Designing a nanobody against a Copia-like retrotransposon domain

The target is the retrotransposon Copia-like N-terminal domain-containing protein of Cronartium quercuum f. sp. fusiforme, possibly just one domain of it.

Target sequence: MLMEPNLLVISTLAQRQAAAVNKILSKVTIKKPLDGDSWNTWSDSMDLGLASTMYNSYIITDDLPEGEDKGLHRVVQKCLVTWLISNMNQTESNRALVYLVTYREMGEKLIDYKPALLWSRMCEYHASQSTHKQMSL

Starting nanobody, numbered sequentially along the chain: EVQLVESGGGLVQPGGSLRLSCAASGYTSSNSNEGWYRQAPGKGREFVAAIVVGGITVYADSVKGRFTISRDNSKNTVYLQMNSLRAEDTAVYYCAADGVYDIDFDYWGQGTQVTVSS

Structure prediction before any mutation:
């Protein structure tokens, strides 16, 4: 078998951890992806679903909890951000939220994998609906 | 080895169109977030467009309505359709990706030159 040396140095631990995390997340059933009118139903489903996992604290804070492995913590954060975005429909407001959290900064990263930051921005956007001056984001 | 190879750059007149391609190898593009950045002479790198897992597309304000990002999973390739090109779109365009399952890798192509001039 001919293998490139770079493939041999790729860590399989992070890949195995991500597979295990994604298997847990795949069991959280979301009936309807997030769209402009479904925030309350969607957020309740996410809260309930994540409460059945070990990952509900990850939408509360991005800080590394005491005693947790730093590497696994980063893997869970990436999987959770990706999973949250994959449960969104293609709407102007969802595009704006992803843009504001992930792509507006002059960073070198394609996505900033911080699920609590993403969640808090979503909560802030939707909490302002009754006083919202702009019709959509 | 993960590689991103851009193509499709060139010289074009204002108002013209180009389509950039980013062919990925050693990496499954349907499991990645992929995007385009550009760097004009004497300026910092700026975000252009991205397509994330789940299909959401995002665009910088300066290109919205003129550029379209798309993905062909059967070819492991991301495209940037650039229409109504302007002189200020002149830059080296870079394809970028990260692996959903490999959080420590950010991948960048070598860049392709786009020049818009009369």
């Amino acid at each position: 078998m001919l293998m490139e040396p770079n493939l041999l140095v790729i860590s399989t631990l992070a890949q195995r951890q991500a597979a295990a995390v994604n298997k847990i997340l795949s069991k959280v059933t979301i009936k309807k992806p997030l769209d402009g009118d479904s925030w309350n139903t969607w957020s309740d489903s996410m809260d309930l679903g994540l409460a059945s996992t070990m990952y509900n604290s990850y939408i509360i804070t991005d800080d590394l909890p005491e005693g947790e492995d730093k590497g696994l913590h980063r893997v869970v954060q990436k999987c959770l951000v990706t999973w949250l975005i994959s449960n969104m429909n293609q709407t102007e407001s969802n595009r704006a939220l992803v843009y504001l959290v992930t792509y507006r900064e002059m960073g070198e990263k394609l996505i900033d994998y911080k699920p609590a930051l993403l969640w808090s921005r979503m909560c802030e956007y939707h909490a302002s609906q009754s006083t919202h001056k702009q019709m959509s984001l | 080895e993960v590689q991103l190879v851009e193509s499709g750059g060139g010289l074009v007149q204002p108002g013209g169109s180009l389509r950039l391609s980013c062919a990925a190898s050693g990496y499954t593009s349907s499991n990645s977030n992929e995007g385009w950045y550009r760097q004009a002479p004497g300026k910092g790198r700026e975000f252009v467009a991205a397509i994330v897992v789940g299909g959401i597309t995002v665009y910088a304000d300066s290109v919205k309505g003129r550029f379209t990002i798309s993905r062909d999973n059967s070819k492991n390739t991301v495209y940037l359709q650039m229409n109504s090109l302007r002189a200020e779109d002149t830059a080296v365009y870079y394809c970028a990706a990260d692996g959903v399952y490999d959080i420590d890798f950010d991948y960048w192509g070598q860049g392709t030159q786009v020049t818009v001039s009369s």

All structures and binding changes here come from a prediction model and its rating of the interface, and none was measured at the bench.

The first trial makes Y59F+D98N in the starting nanobody, and the modelled interface deteriorates sharply. The variant cannot be placed on the target with confidence, so only the old contacts offer clues. Binder Y59 in CDR2 merely grazes target Y99, whereas binder D98 in CDR3 lies against target L110 and Y113 and hydrogen bonds to the latter. Removing its charge is the likelier culprit, though the pair is not separated.

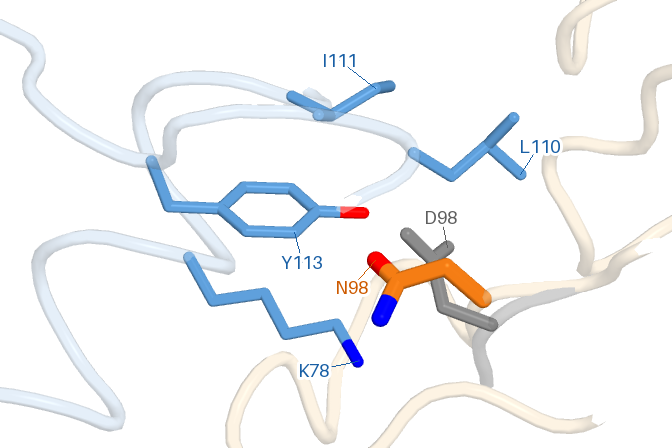
D98N laid onto the earlier pose near target K78, L110, I111 and Y113, with the old side chain gray, the new one orange and target residues blue. Throughout, dashed lines are the polar contacts of just the one model drawn; the text counts only contacts that most of the models share.

V58F+Y59F+D98E is predicted to weaken binding greatly, again leaving no reliable pose. Binder V58 in CDR2 sits among target R95, V98, Y99 and Y103, where a phenyl ring may be too bulky. Glutamate keeps the charge at binder position 98 but holds it farther out. Either could matter, as could the recurring Y59F.

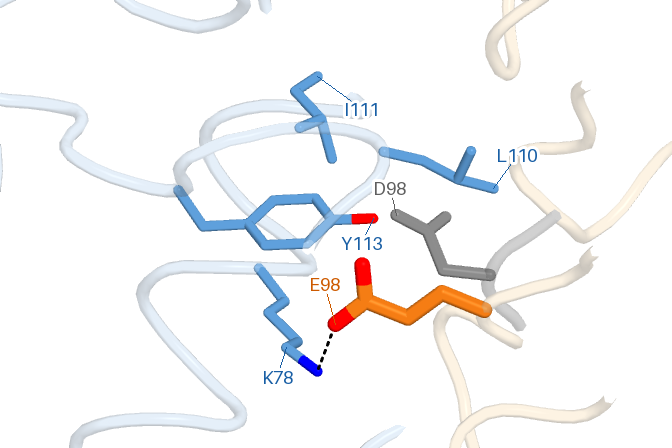
D98E with target K78, L110, I111 and Y113.

With V58M+Y101G+D106N, the modelled interaction gets much weaker and its geometry is uncertain. Methionine replaces a compact, branched side chain with a long, flexible one. In CDR3, glycine removes the ring that meets target A18, and asparagine cannot form the salt bridge that binder D106 makes with target K109.

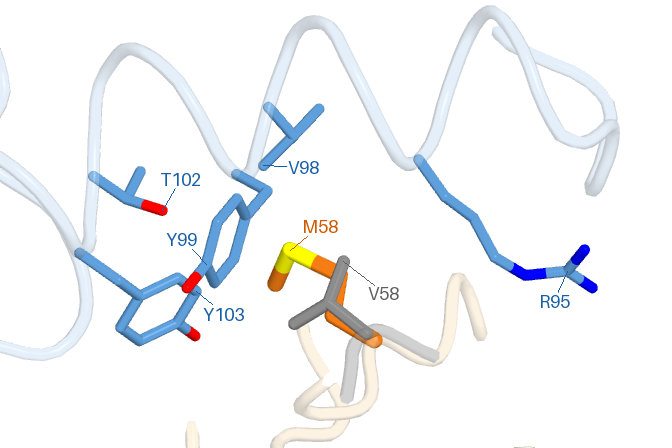
V58M with target R95, V98, Y99, T102 and Y103.

D98G+G99R is far inferior by the score, with no dependable placement. Binder position 98 loses the side chain that bonds to target Y113. The backbone of binder G99 hydrogen bonds to target K78, so an arginine there could bring both bulk and a repelling positive charge. The starting sequence remains the working design.

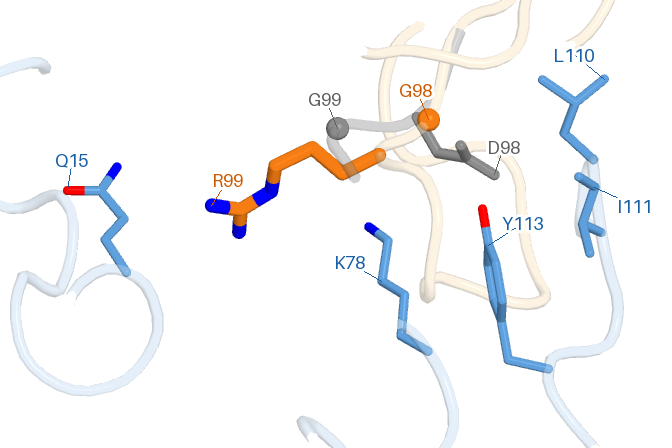
D98G+G99R laid onto the earlier pose near target Q15, K78, L110, I111 and Y113.

T57N leaves the modelled interface about as good as before and is not kept. Binder T57 in CDR2 hydrogen bonds to target Q90, and the asparagine does so through its backbone. Elsewhere, binder N33 gains contact with target L110 while binder G99 loses its bond to target K78, which looks like an even exchange.

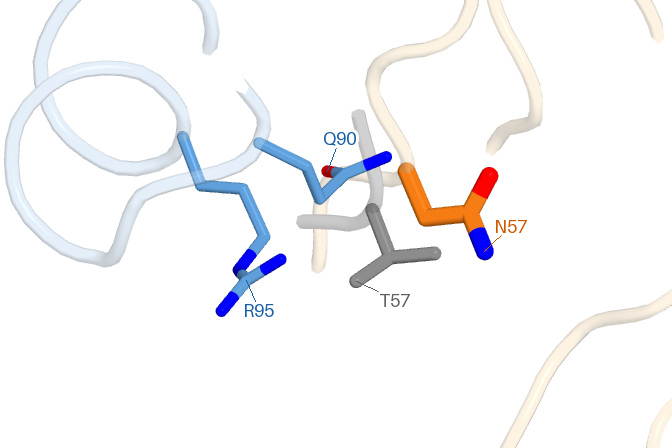
T57N with target Q90 and R95.

The pair I56H+D104W is predicted to diminish binding severely, and no trustworthy complex emerges. Binder I56 in CDR2 nestles among target I85, M88, Q90, R95 and V98, a partly nonpolar site that a flat, polar histidine may fill poorly. Binder D104 has no steady contact, but a large tryptophan there could still disturb CDR3.

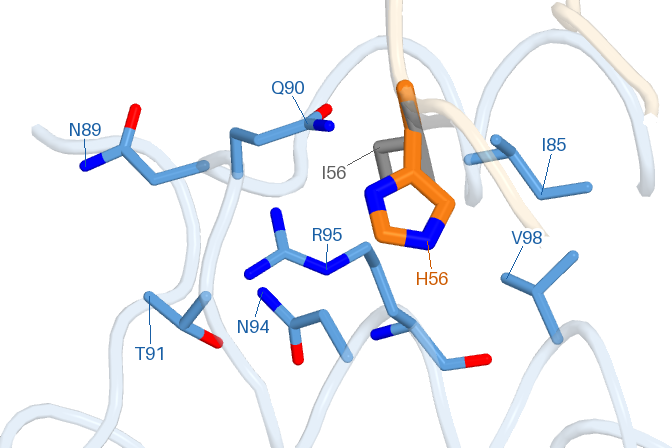
I56H laid onto the earlier pose near target I85, N89, Q90, R95 and V98.

Next comes G55Q, and the modelled interface improves. Binder G55 in CDR2 only brushes target Q90. The glutamine hydrogen bonds to the backbone of target M88, while its own backbone bonds to target Q90. Nearby, binder V52 and V53 gain contact with target V98 and I85, respectively, though binder V58 loses target R95. A polar side chain that reaches the target's main chain seems to help seat the loop. This variant becomes the working design.

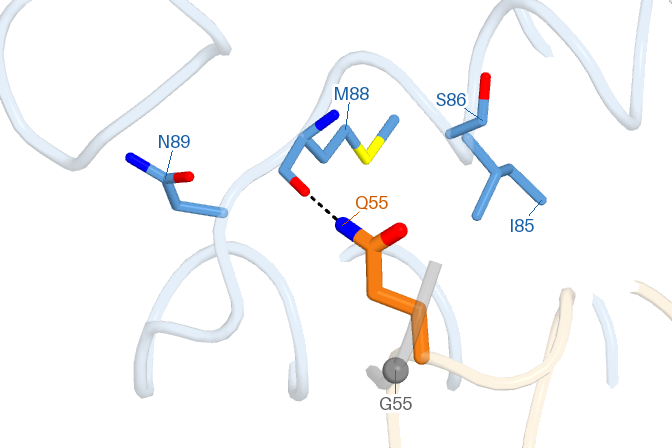
G55Q with target I85, S86, M88 and N89.

N33D+V58N+D102S makes the modelled interaction far weaker, without a credible pose. Binder N33 in CDR1 rests against target L110 and I111 and bonds to Y113, so aspartate brings a charge beside nonpolar groups. V58N likewise puts a polar amide against target V98 and Y99. Binder D102 is by now hardly in contact with target K78, making the other two substitutions the stronger suspects.

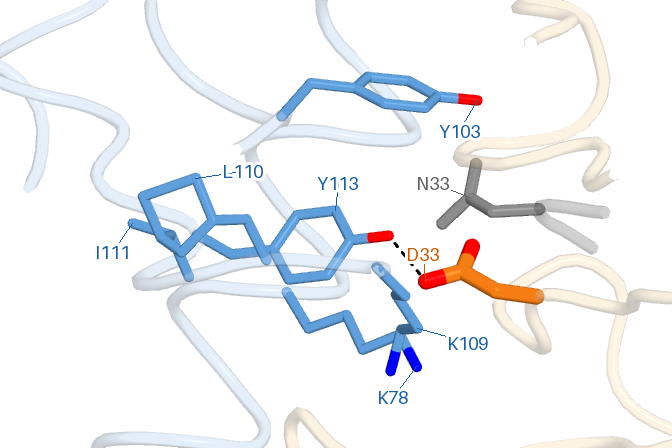
N33D with target K78, Y103, K109, L110, I111 and Y113.

Q55H+T57Q+I103E is predicted to boost binding, and all three substitutions enter the working design. Binder H55 keeps the glutamine's hydrogen bonds to target M88 and Q90 and adds contact with S86. Binder Q57 gives up the threonine's bonds to target Q90 and engages R95 through both backbone and side chain. In CDR3, binder E103 loses the isoleucine's contacts with target R74 and V75 and only skims K78, and a salt bridge between binder K64 and target E92 also goes. The gain plausibly comes from CDR2, but this trial cannot assign it.

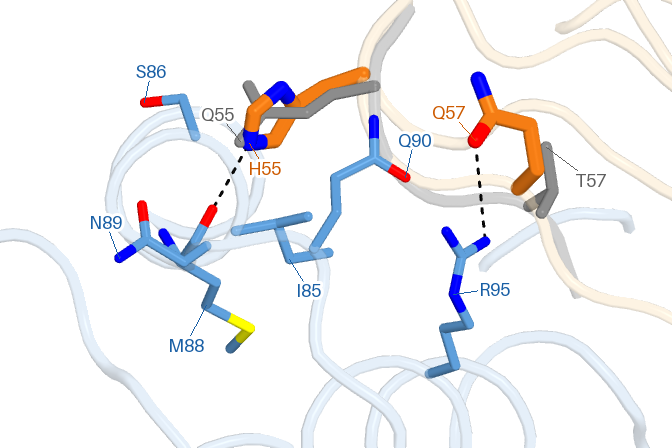
Q55H+T57Q with target I85, S86, M88, N89, Q90 and R95.

H55G, made alone, is predicted to weaken binding greatly. The backbone hydrogen bond to target Q90 survives, since it needs no side chain, but the bond to target M88 and the contact with S86 vanish. Binder V58 and A96 also lose touch with target R95 and L110, respectively. Because nothing else is substituted, this is direct evidence that the side chain at binder position 55 matters in the model.

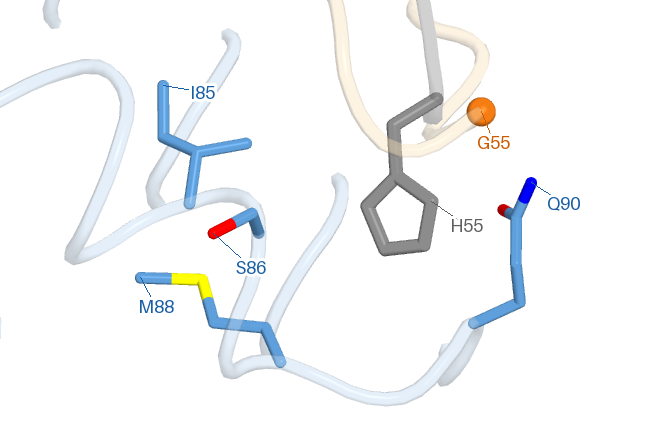
H55G with target I85, S86, M88 and Q90.

Under V53F+H55F the modelled interface deteriorates. Binder V53 in CDR2 touches target T82 and I85, while the larger phenylalanine meets T82 and Y113. Binder F55 keeps a ring but lacks histidine's hydrogen-bonding nitrogens, and it makes no lasting contact. The whole pose shifts, with binder V52 moving from target V98 to L97 and binder I56 leaving target R95. Extra bulk, lost polar anchoring or both may be responsible.

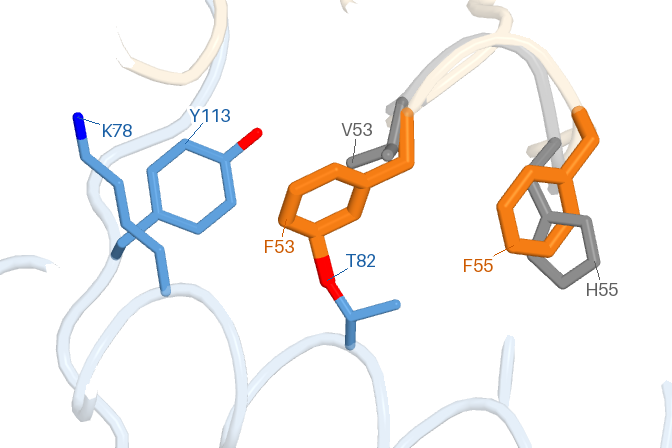
V53F+H55F, with the old binder laid onto the new pose, near target K78, T82 and Y113.

N31Q makes essentially no difference by the score and is set aside. At this CDR1 position both amides make only glancing contact with target T82, so the extra length seems to find nothing to hold.

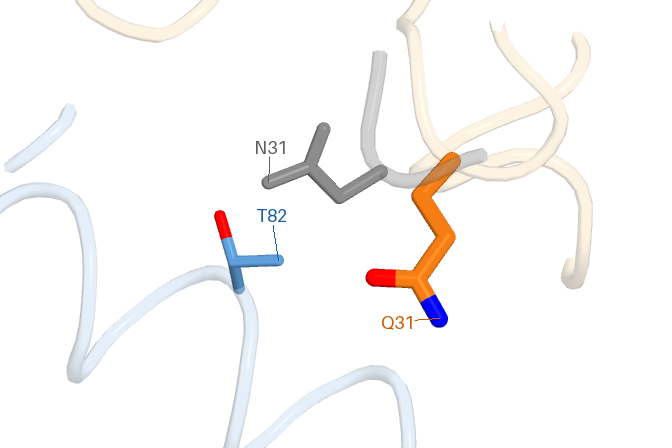
N31Q with target T82.

N33D on its own is predicted to diminish binding. The aspartate still bonds to target Y113 and touches L110, but its other contact moves from I111 to Y113. Binder V58 and A96 also lose their contacts with target R95 and L110, respectively. A reasonable inference is that a charge, which is costly to take out of water, suits this largely nonpolar spot less than a neutral amide does.

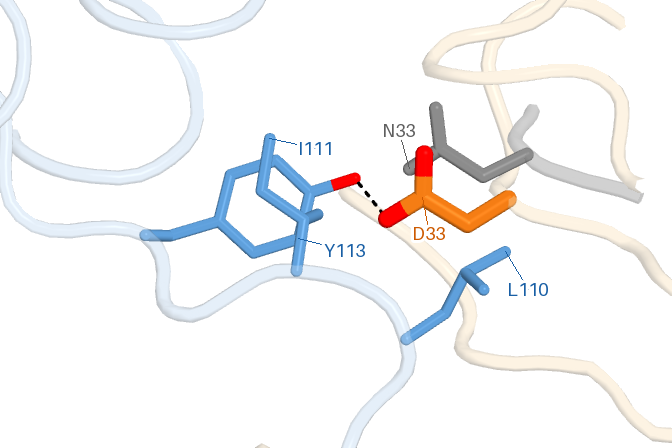
N33D with target L110, I111 and Y113.

H55N+F105L is inferior by the score. Binder N55 preserves the hydrogen bonds to target M88 and Q90 but loses the ring's contact with S86. In CDR3, binder F105 has no steady contact and the leucine just brushes target K109. Histidine may be useful for its shape as well as its hydrogen bonding, although F105L could also contribute by altering the loop.

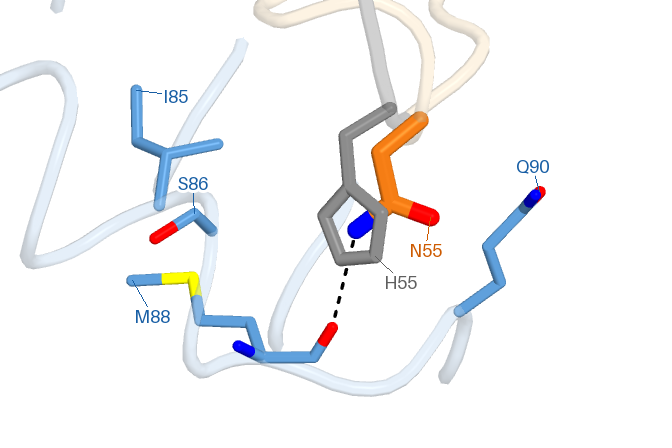
H55N with target I85, S86, M88 and Q90.

With V58I+Y101F the modelled interaction gets stronger, and both substitutions join the working design. Isoleucine keeps valine's branched, nonpolar character and adds one carbon. It retains target V98 and Y99 and trades R95 for T102. Binder Y101 has no steady contact by this stage, whereas F101 settles against target A18, K78 and C79. Binder D98 also gains a salt bridge to target K109 and framework R45 meets target M106, while a few other contacts lapse. Better nonpolar fit is a plausible explanation, but neither substitution is tested alone.

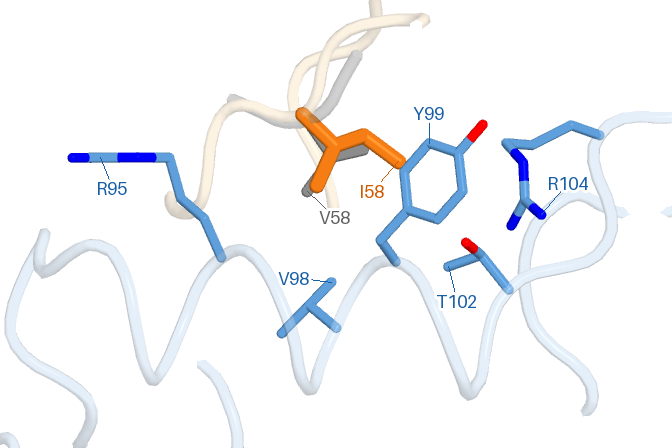
V58I with target R95, V98, Y99, T102 and R104.

H55G+V100I+E103I is predicted to weaken binding drastically, and the model finds no convincing pose. Glycine again removes the histidine's contacts, which by now include a bond to the backbone of target S86. Binder V100 in CDR3 lies against target K78 and Y113, where isoleucine might crowd, and binder E103 has no steady contact to lose. H55G was very costly alone, so little can be concluded about its companions.

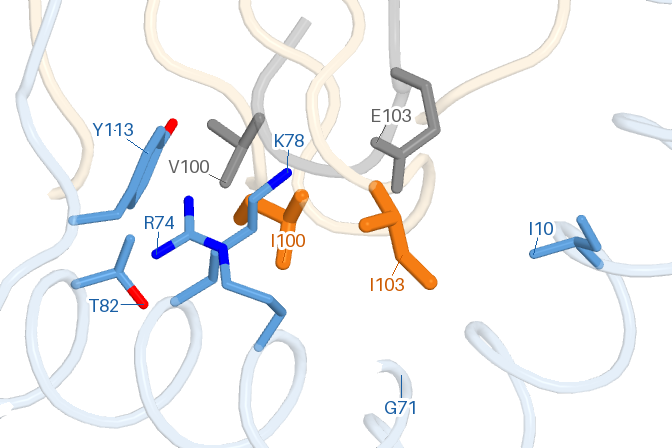
V100I+E103I with target R74, K78, T82 and Y113.

N33A+I56L+F101Y is far inferior by the score. Alanine at binder position 33 touches target L110 and I111 but cannot bond to Y113, which binder D98 takes up instead. Binder L56 swaps target R95 for M88, and neighboring binder V52 loses target V98 and T102. Binder Y101 keeps all of the phenylalanine's contacts and adds target A14. The lost bond and the altered branching at position 56 are candidates, but the contacts do not fully explain so large a drop.

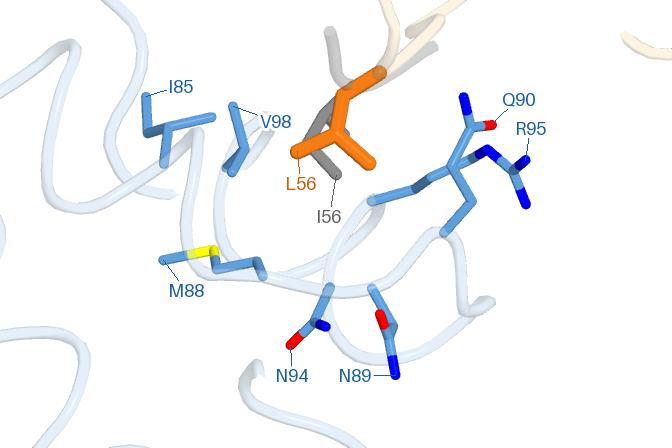
I56L with target I85, M88, Q90, R95 and V98.

The best design overall is therefore the working design that carries G55H+T57Q+V58I+Y101F+I103E relative to the start. It is far superior to the starting nanobody by the score, and its interface is predicted with confidence.

Final sequence: EVQLVESGGGLVQPGGSLRLSCAASGYTSSNSNEGWYRQAPGKGREFVAAIVVGHIQIYADSVKGRFTISRDNSKNTVYLQMNSLRAEDTAVYYCAADGVFDEDFDYWGQGTQVTVSS

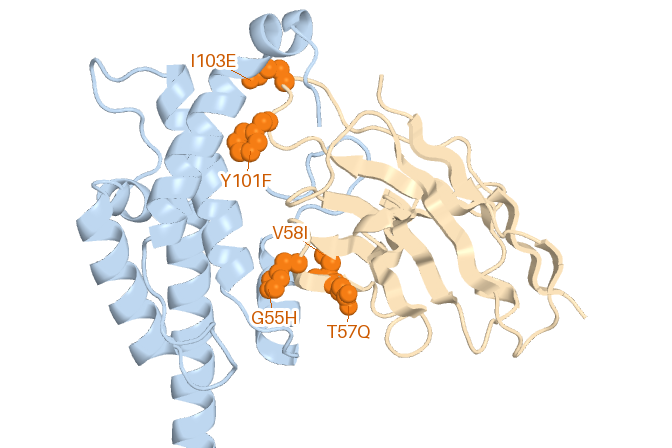
The final complex, with the target pale blue, the binder pale orange and the side chains that differ from the start as orange spheres.

The predictions favor a binder anchored through CDR2. The clearest preference is at binder position 55, for a side chain that can hydrogen bond to the target backbone around S86 and M88. Histidine appears in the best design, glutamine also helps, and glycine is best avoided. Around it, the favored designs place branched nonpolar residues at binder positions 52, 53, 56 and 58, covering target T82, I85, V98, Y99 and T102, with a polar residue at 57 near target Q90 and R95. Variants with aromatic or polar replacements at 53, 56 or 58, leucine at 56 or methionine at 58 all fare worse in the model, though always alongside other substitutions.

Outside CDR2, the predictions favor a neutral hydrogen-bonding asparagine over aspartate at binder position 33, facing target L110 and Y113. They also favor keeping binder D98 near target K109, V100 against target K78 and Y113, and a nonpolar ring at 101 against target A18, K78 and C79, although these CDR3 preferences rest on combined substitutions. Binder positions 31 and 57 tolerate the modest polar swaps tried. Overall, the model favors snug nonpolar contacts held in place by a few hydrogen bonds, without added bulk or charge on the target's nonpolar patches.